User: The target is macrophage migration inhibitory factor (MIF) from Bacillota.

Target sequence: MPICQLKTNYPMDAAAREALLLDTATTAAELLNKPLAAVMAMLDPCDMRMNGTDDTVFFAEFRYVLPPEFSKEKQAFLDRFADRMLALFRQHTGVDPHRIYMQFTEMARESAWKYTGKD

Starting minibinder: GPSPKVLRQVAAAQEVIDNELVGEAYDVDTLSPDGPLDEAEFRAILRLVERAPAATPAQREVKRQIVLNLQQRIRNRRERRAWERRNGYASN

Predicted starting complex, target first:
Amino acid sequence: MPICQLKTNYPMDAAAREALLLDTATTAAELLNKPLAAVMAMLDPCDMRMNGTDDTVFFAEFRYVLPPEFSKEKQAFLDRFADRMLALFRQHTGVDPHRIYMQFTEMARESAWKYTGKD
Amino acid sequence: GPSPKVLRQVAAAQEVIDNELVGEAYDVDTLSPDGPLDEAEFRAILRLVERAPAATPAQREVKRQIVLNLQQRIRNRRERRAWERRNGYASN
Repeated sequence: MPICQLKTNYPMDAAAREALLLDTATTAAELLNKPLAAVMAMLDPCDMRMNGTDDTVFFAEFRYVLPPEFSKEKQAFLDRFADRMLALFRQHTGVDPHRIYMQFTEMARESAWKYTGKD
Repeated sequence: GPSPKVLRQVAAAQEVIDNELVGEAYDVDTLSPDGPLDEAEFRAILRLVERAPAATPAQREVKRQIVLNLQQRIRNRRERRAWERRNGYASN
């Protein structure tokens, strides 16, 4: 059920957007011990500013259910998650690390609804 | 023999296989009321799930997905511990 919501003002064509979304979803799946098929990633191009300029910025929100094996070391898990995503976002957009924000939003299992039927 | 905790996880995996469910249907974190599993427990679950019956092609594909997920969890634990050592986190 991991959900990755990305926003950037960096211009990208369709192939670049697909590559970013696939890399993000693949990386999130690995970090969260989920199959890639369980990850939803989205990209919202938008007008953005930081420090009075529209130089490239990148915002990501990750919604996830924390795997219990990381519950005692949550800060280390999140720092590693951010480290992996920082490298990924810089590779795709060249964004200055000081212009990247990430929000990690833990979901309770009962609040993370998914369809579980056979169809 | 395997612990009750391990057997419950294997039974949960078998139910997912039997019903040909996909995606996040087998989620060790979702189906483990006894708290987090250690690496030895993951390995025990993996060994038992590898031998779990799967009669239809769809059941065999679900089983394959579960096996890959368990292998991924073991690798991720090792990679995380290595990263923590390189970055100065206290971890045992």

The structures and the effect of every swap are inferred from computer predictions, not measured.

What happens with tryptophan in place of the binder's Arg73?

Model: Arg73, on helix 4, forms a salt bridge with the target's Glu69 and rests against Asn33, hydrogen bonding to its backbone. The variant comes out behind in the prediction and has no reliable placement on MIF. Losing the charge pair is a plausible cause. The starting design remains the parent.

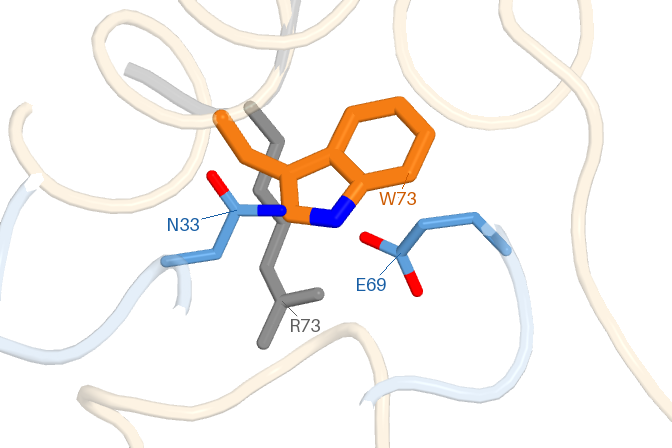
Tryptophan in place of Arg73, overlaid on the parent's pose, with the old side chain gray, the new one orange and the target's Asn33 and Glu69 blue. Dashes in these pictures mark polar contacts in a single prediction; the description keeps to bonds found in a majority of the models.

User: What about lysine in place of Leu21?

Model: This binder loop residue only grazes the target's Lys118. Predicted binding is about the same, so the parent stays. Lysine finds no steady partner, which suggests the position contributes little.

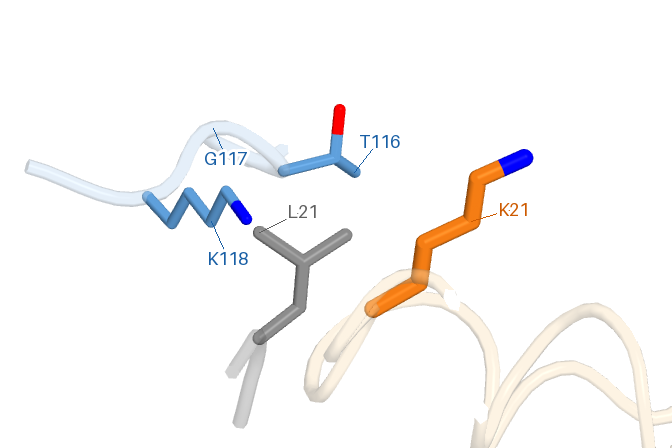
Lysine in place of Leu21, near the target's Thr116, Gly117 and Lys118.

User: And leucine in place of Gln72?

Model: From helix 4, Gln72 hydrogen bonds to the backbone of the target's Ala29. The variant is predicted to bind more weakly. Its docking is uncertain, but leucine's side chain cannot make that bond, which may explain the drop.

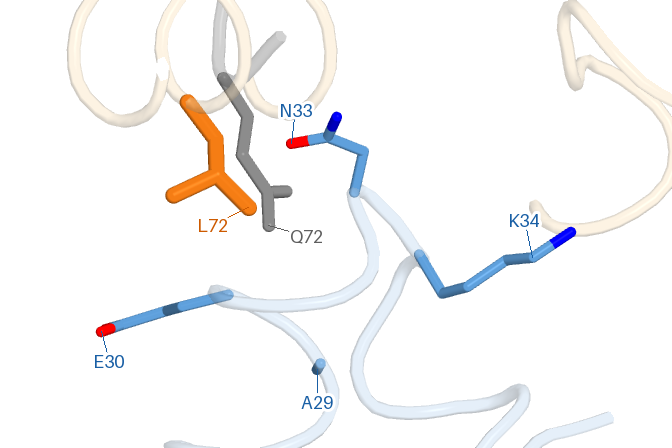
Leucine in place of Gln72, beside the target's Ala29, Glu30 and Asn33.

User: How does serine in place of Asn69 fare?

Model: Asn69, also on helix 4, hydrogen bonds to the backbone of the target's Asn33. Serine falls behind in the prediction. No dependable arrangement emerges, perhaps because serine is too short to reach that backbone.

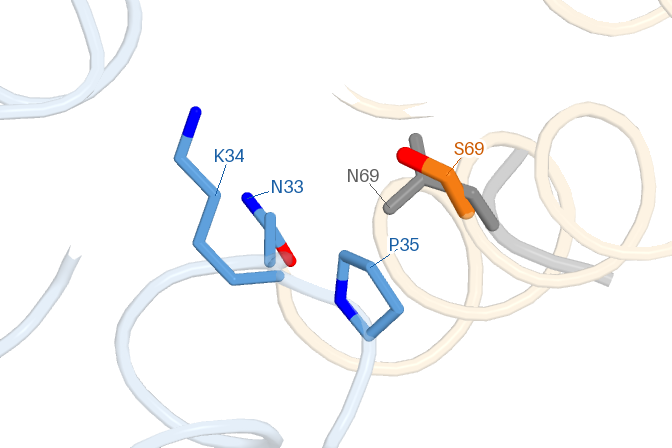
Serine in place of Asn69, by the target's Asn33, Lys34 and Pro35.

User: What does glutamate in place of Trp83 do?

Model: This helix 4 tryptophan lies across the target's Asp79, Arg80 and Asp83, and hydrogen bonds to Asp83. Weaker binding is predicted, with no trustworthy pose. The swap probably gives up a broad packing surface while bringing negative charge toward the aspartates.

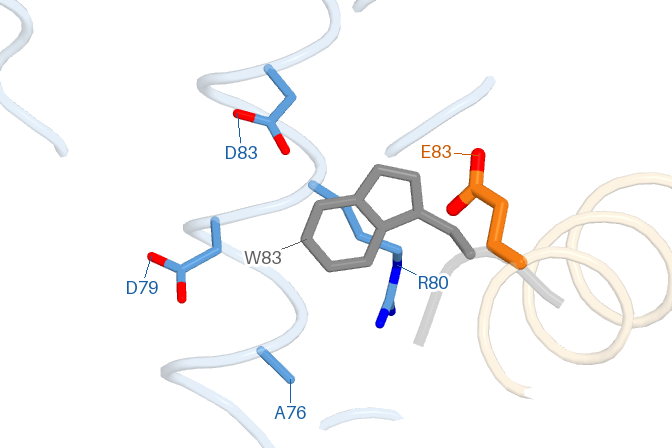
Glutamate in place of Trp83, facing the target's Asp79, Arg80 and Asp83.

User: And histidine in place of Asn76?

Model: Asn76 reaches from helix 4 to hydrogen bond with the target's Asn33 and Arg80 and the backbone of Glu30 and Leu31. Histidine comes out behind in the prediction. The binder's position becomes unclear; the larger ring likely cannot reproduce the amide's bonding geometry.

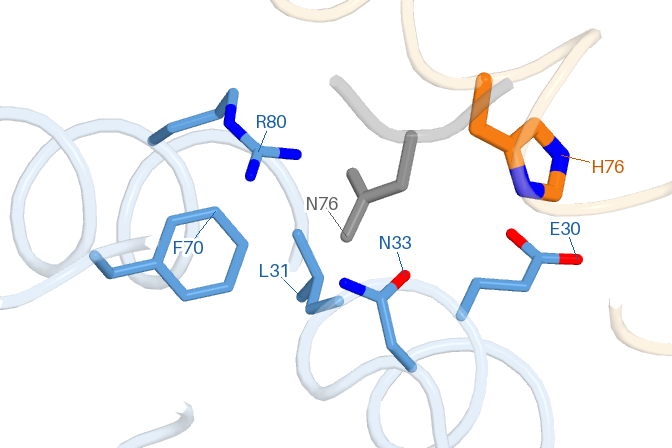
Histidine in place of Asn76, among the target's Glu30, Leu31, Asn33 and Arg80.

User: This round has aspartate in place of both Glu24 and Glu79. What follows?

Model: Glu24, on helix 2, touches the target's Met1 backbone and Ala38 and pairs with Lys114. Glu79, on helix 4, pairs with the target's Arg80. The prediction is level with the parent, and neither swap is kept. Asp24 retains the Ala38 and Lys114 contacts, while the binder's Asp79 loses its salt bridge and sits near the target's like-charged Glu30. That bridge seems dispensable.

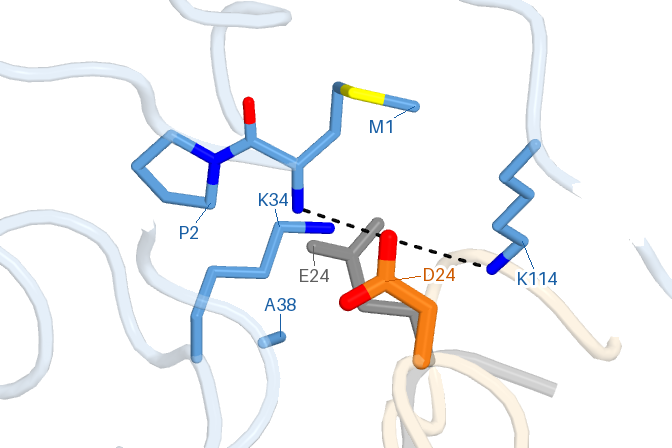
Aspartate in place of Glu24, with the target's Met1, Ala38 and Lys114.

User: What about histidine in place of Asp27?

Model: Asp27, on helix 2, forms a salt bridge with the target's Lys34. Predicted binding hardly moves, and the parent stands. Histidine only brushes the target's Lys34 and Arg109, so this charge pair appears to carry little weight.

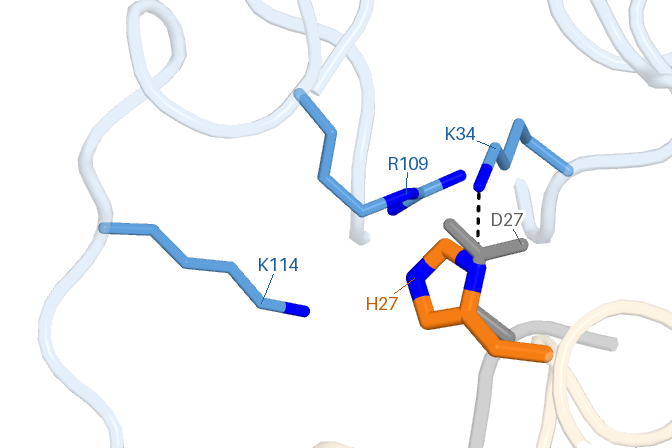
Histidine in place of Asp27, near the target's Lys34, Arg109 and Lys114.

User: And alanine in place of Asn19, with glutamate in place of Thr30?

Model: Asn19, on helix 1, skims the target's Lys118, and Thr30, in a loop, hydrogen bonds to its Arg109. The pair ties with the parent in the prediction and is dropped. Ala19 stays marginal, while the binder's Glu30 leans on the target's Arg109 and pairs with Lys114, possibly an even trade of polar contacts.

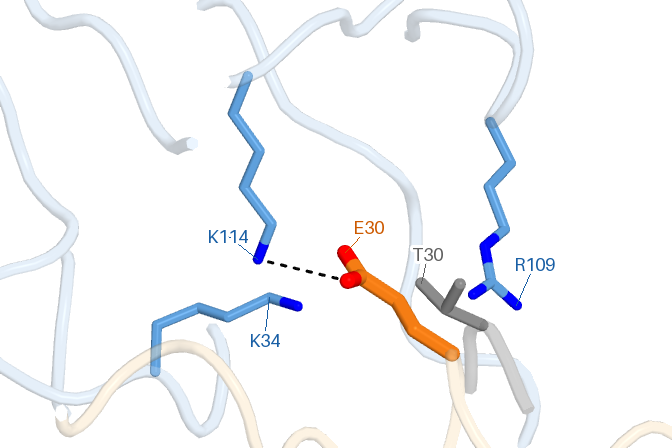
Glutamate in place of Thr30, beside the target's Arg109 and Lys114.

User: How does arginine in place of Glu84 compare?

Model: Glu84, on helix 4, touches the target's Ala76 and lies near the like-charged Glu73. The prediction shows no real change, so glutamate stays. Arginine does form a salt bridge with Glu73, but the lost Ala76 packing may offset it.

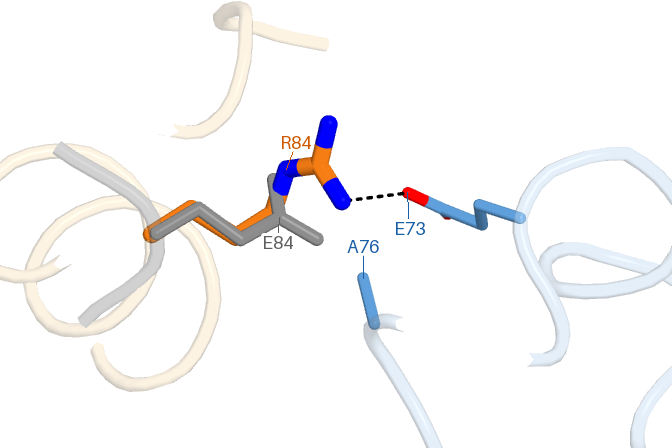
Arginine in place of Glu84, by the target's Glu73 and Ala76.

User: What happens with phenylalanine in place of the binder's Arg80?

Model: This helix 4 arginine rests against the target's Phe70 and Arg80. The variant is predicted to bind far more tightly and becomes the parent. The ring keeps both contacts and adds the target's Glu73, Ala76 and Phe77. It probably fills a largely nonpolar pocket while removing a positive charge from beside the target's own arginine. Nearby, the binder's Arg81 gains a salt bridge to Glu73.

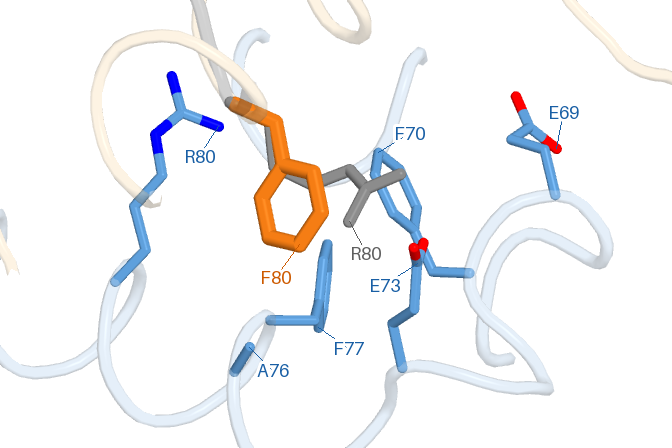
Phenylalanine in place of Arg80, among the target's Phe70, Glu73, Ala76 and Phe77.

User: And leucine in place of Arg77?

Model: In this parent, Arg77 on helix 4 hydrogen bonds to the backbone of the target's Glu69 and pairs with Glu73. Leucine comes out ahead in the prediction and is carried forward. It settles against the target's Glu69 and Phe70, likely extending the nonpolar patch one helical turn from the binder's Phe80.

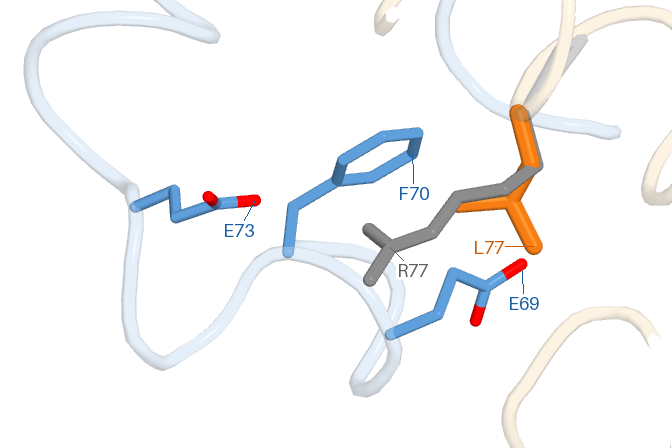
Leucine in place of Arg77, beside the target's Glu69, Phe70 and Glu73.

User: What about leucine in place of Asn76?

Model: Asn76 still hydrogen bonds to the target's Glu30, Leu31, Asn33 and Arg80. Leucine is predicted to bind far more weakly. It merely touches Asn33, and the binder's Asn69 loses its backbone bond too. Together with the histidine round, this suggests the site needs a small amide, and similar size is not enough.

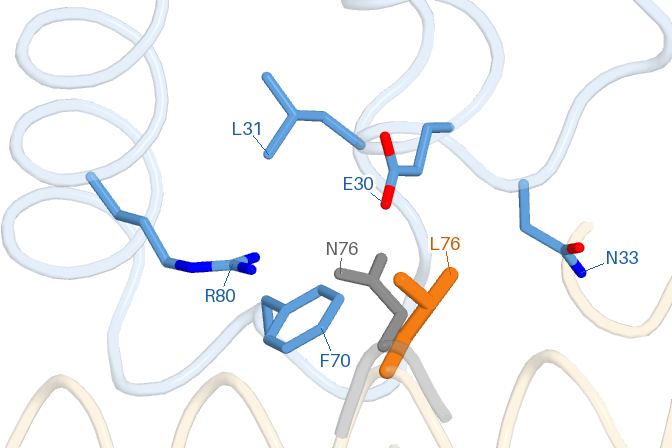
Leucine in place of Asn76, among the target's Glu30, Leu31, Asn33 and Arg80.

User: And leucine in place of Arg73?

Model: Arg73 now lies against the target's Asn33 and pairs with Glu69. The swap comes out behind in the prediction. Leucine preserves the Asn33 packing but not the salt bridge, pointing to the charge as what matters.

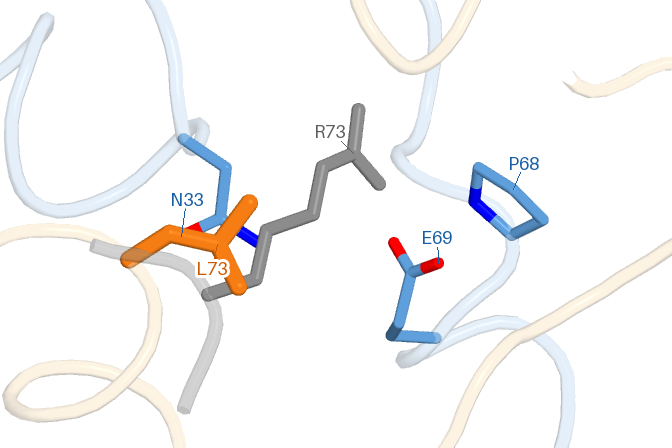
Leucine in place of Arg73, near the target's Asn33, Pro68 and Glu69.

User: What does arginine in place of Phe80 do in this parent?

Model: The binder's Phe80 contacts the target's Phe70, Glu73, Ala76 and Phe77. The reversal lands far behind in the prediction. Arginine reaches only the target's Phe70 and Arg80, supporting the idea that the ring fills this pocket better.

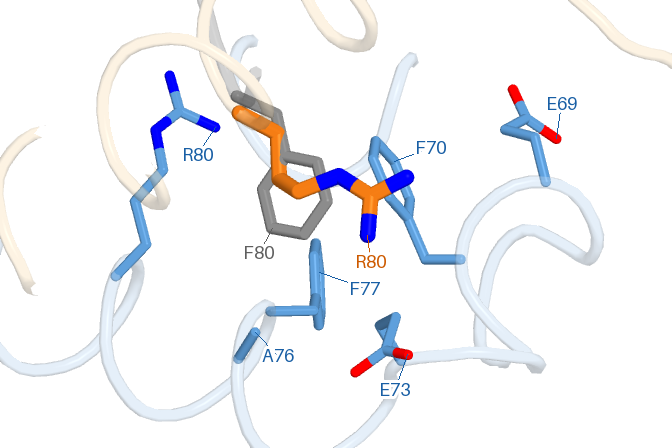
Arginine in place of Phe80, among the target's Phe70, Ala76, Phe77 and Arg80.

User: How about aspartate in place of Glu79 on its own?

Model: The binder's Glu79 forms a salt bridge with the target's Arg80. Predicted binding is essentially unchanged, and the parent stays. The shorter side chain scarcely reaches Arg80, again suggesting the bridge is optional.

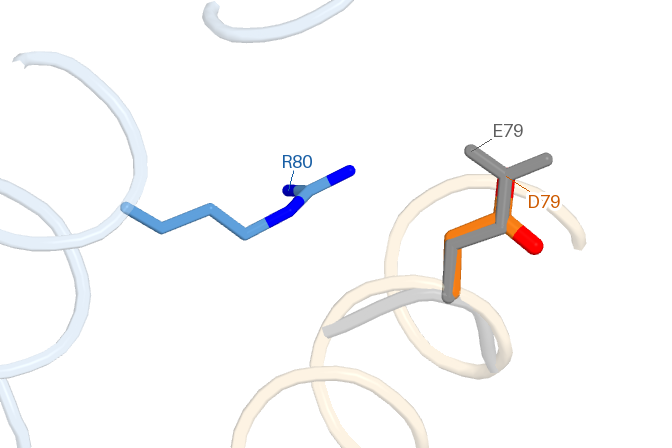
Aspartate in place of Glu79, beside the target's Arg80.

User: And phenylalanine in place of Asp29, with aspartate in place of Thr30?

Model: Both sit in a binder loop. Asp29 touches the target's Pro68 near the like-charged Glu69, and Thr30 leans on and hydrogen bonds to the target's Arg109. The pair is predicted to bind more tightly and joins the parent. Phe29 only grazes Pro68, while Asp30 forms a salt bridge with the target's Lys34. Relieved repulsion, the new bridge or both could be responsible, since neither swap appears alone.

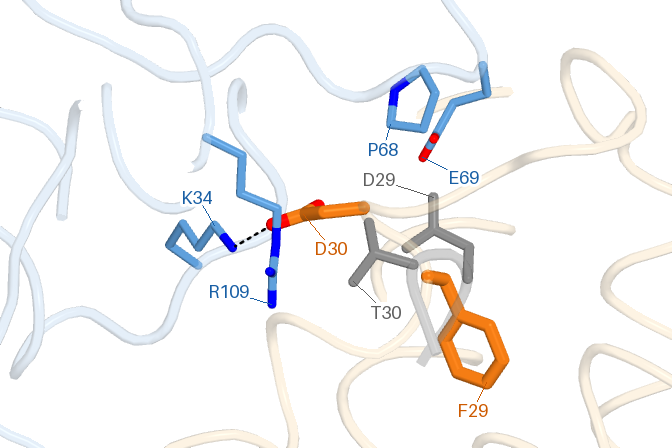
Phenylalanine in place of Asp29 and aspartate in place of Thr30, with the target's Lys34, Pro68, Glu69 and Arg109.

User: What about aspartate in place of Arg73?

Model: Arg73 touches the target's Asn33 and pairs with Glu69, though it lies near the positive Lys34. Much weaker binding is predicted for the variant. Aspartate hydrogen bonds to Asn33 but puts negative charge beside Glu69, probably turning attraction into repulsion.

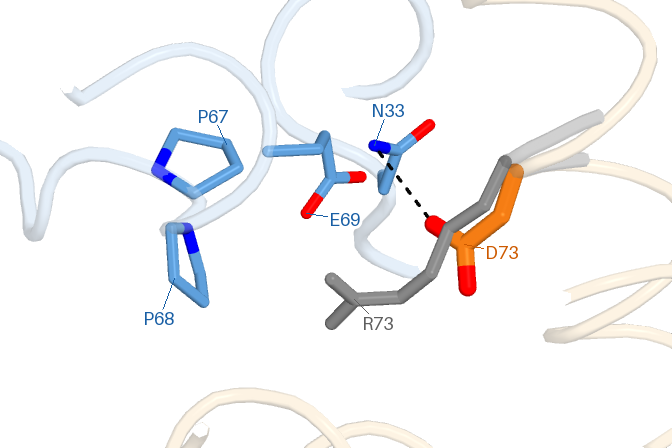
Aspartate in place of Arg73, by the target's Asn33 and Glu69.

User: And tryptophan in place of Arg73 on this parent?

Model: Arginine has the same target partners, Asn33 and Glu69. Tryptophan comes out far behind in the prediction. Its ring lies against the target's Asn33, Pro67 and Glu69, but that packing apparently cannot make up for the salt bridge.

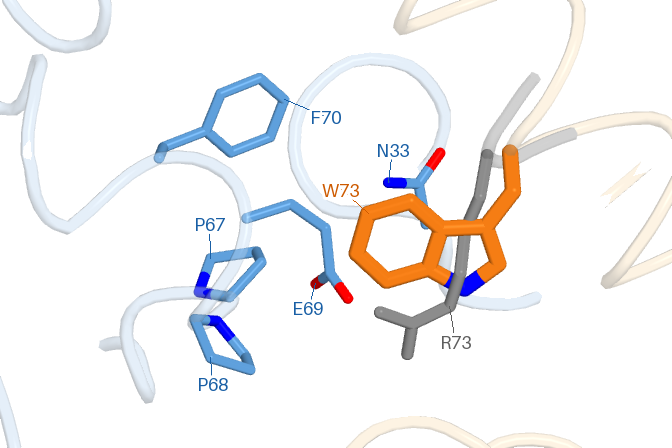
Tryptophan in place of Arg73, near the target's Asn33, Pro67 and Glu69.

User: Which design is best overall?

Model: The best in the predictions is: GPSPKVLRQVAAAQEVIDNELVGEAYDVFDLSPDGPLDEAEFRAILRLVERAPAATPAQREVKRQIVLNLQQRIRNLREFRAWERRNGYASN

It carries phenylalanine in place of Asp29 and Arg80, aspartate in place of Thr30 and leucine in place of Arg77. It is predicted to bind far more tightly than the start, with a confidently modelled interface.

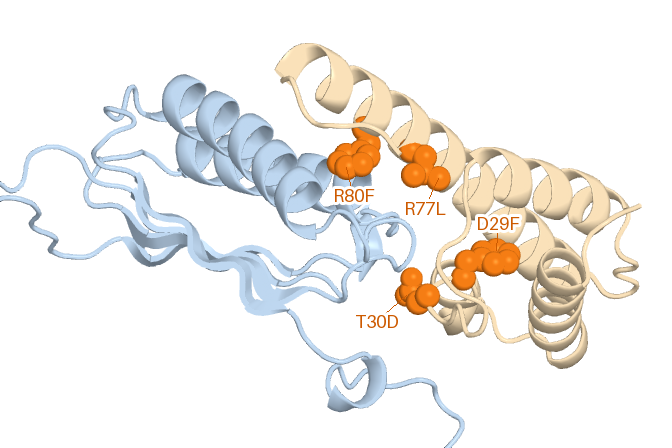
The whole final complex, with the target pale blue, the binder pale orange and the side chains that differ from the start as orange spheres.

User: What does this target want from a binder?

Model: The predictions favor an interface carried by helix 4. Its nonpolar part is an aromatic ring at binder position 80, against the target's Phe70, Ala76 and Phe77, with leucine at 77 beside it and tryptophan at 83 across the target's Asp79, Arg80 and Asp83. Its polar part is the amides Asn69, Gln72 and Asn76, which bond to the target's backbone between Ala29 and Lys34, plus arginine at 73 opposite the target's Glu69. In the binder's loop, Phe29 and Asp30 are favored as a pair.

They disfavor replacing those amides, removing or reversing the charge at 73, and putting arginine at 80 or glutamate at 83. Nonpolar side chains must match their site: leucine helps at 77 but hurts at 72, 73 and 76. Salt bridges are unequal too, since losing one at binder position 27 or 79, or adding one at 84, leaves predicted binding about the same.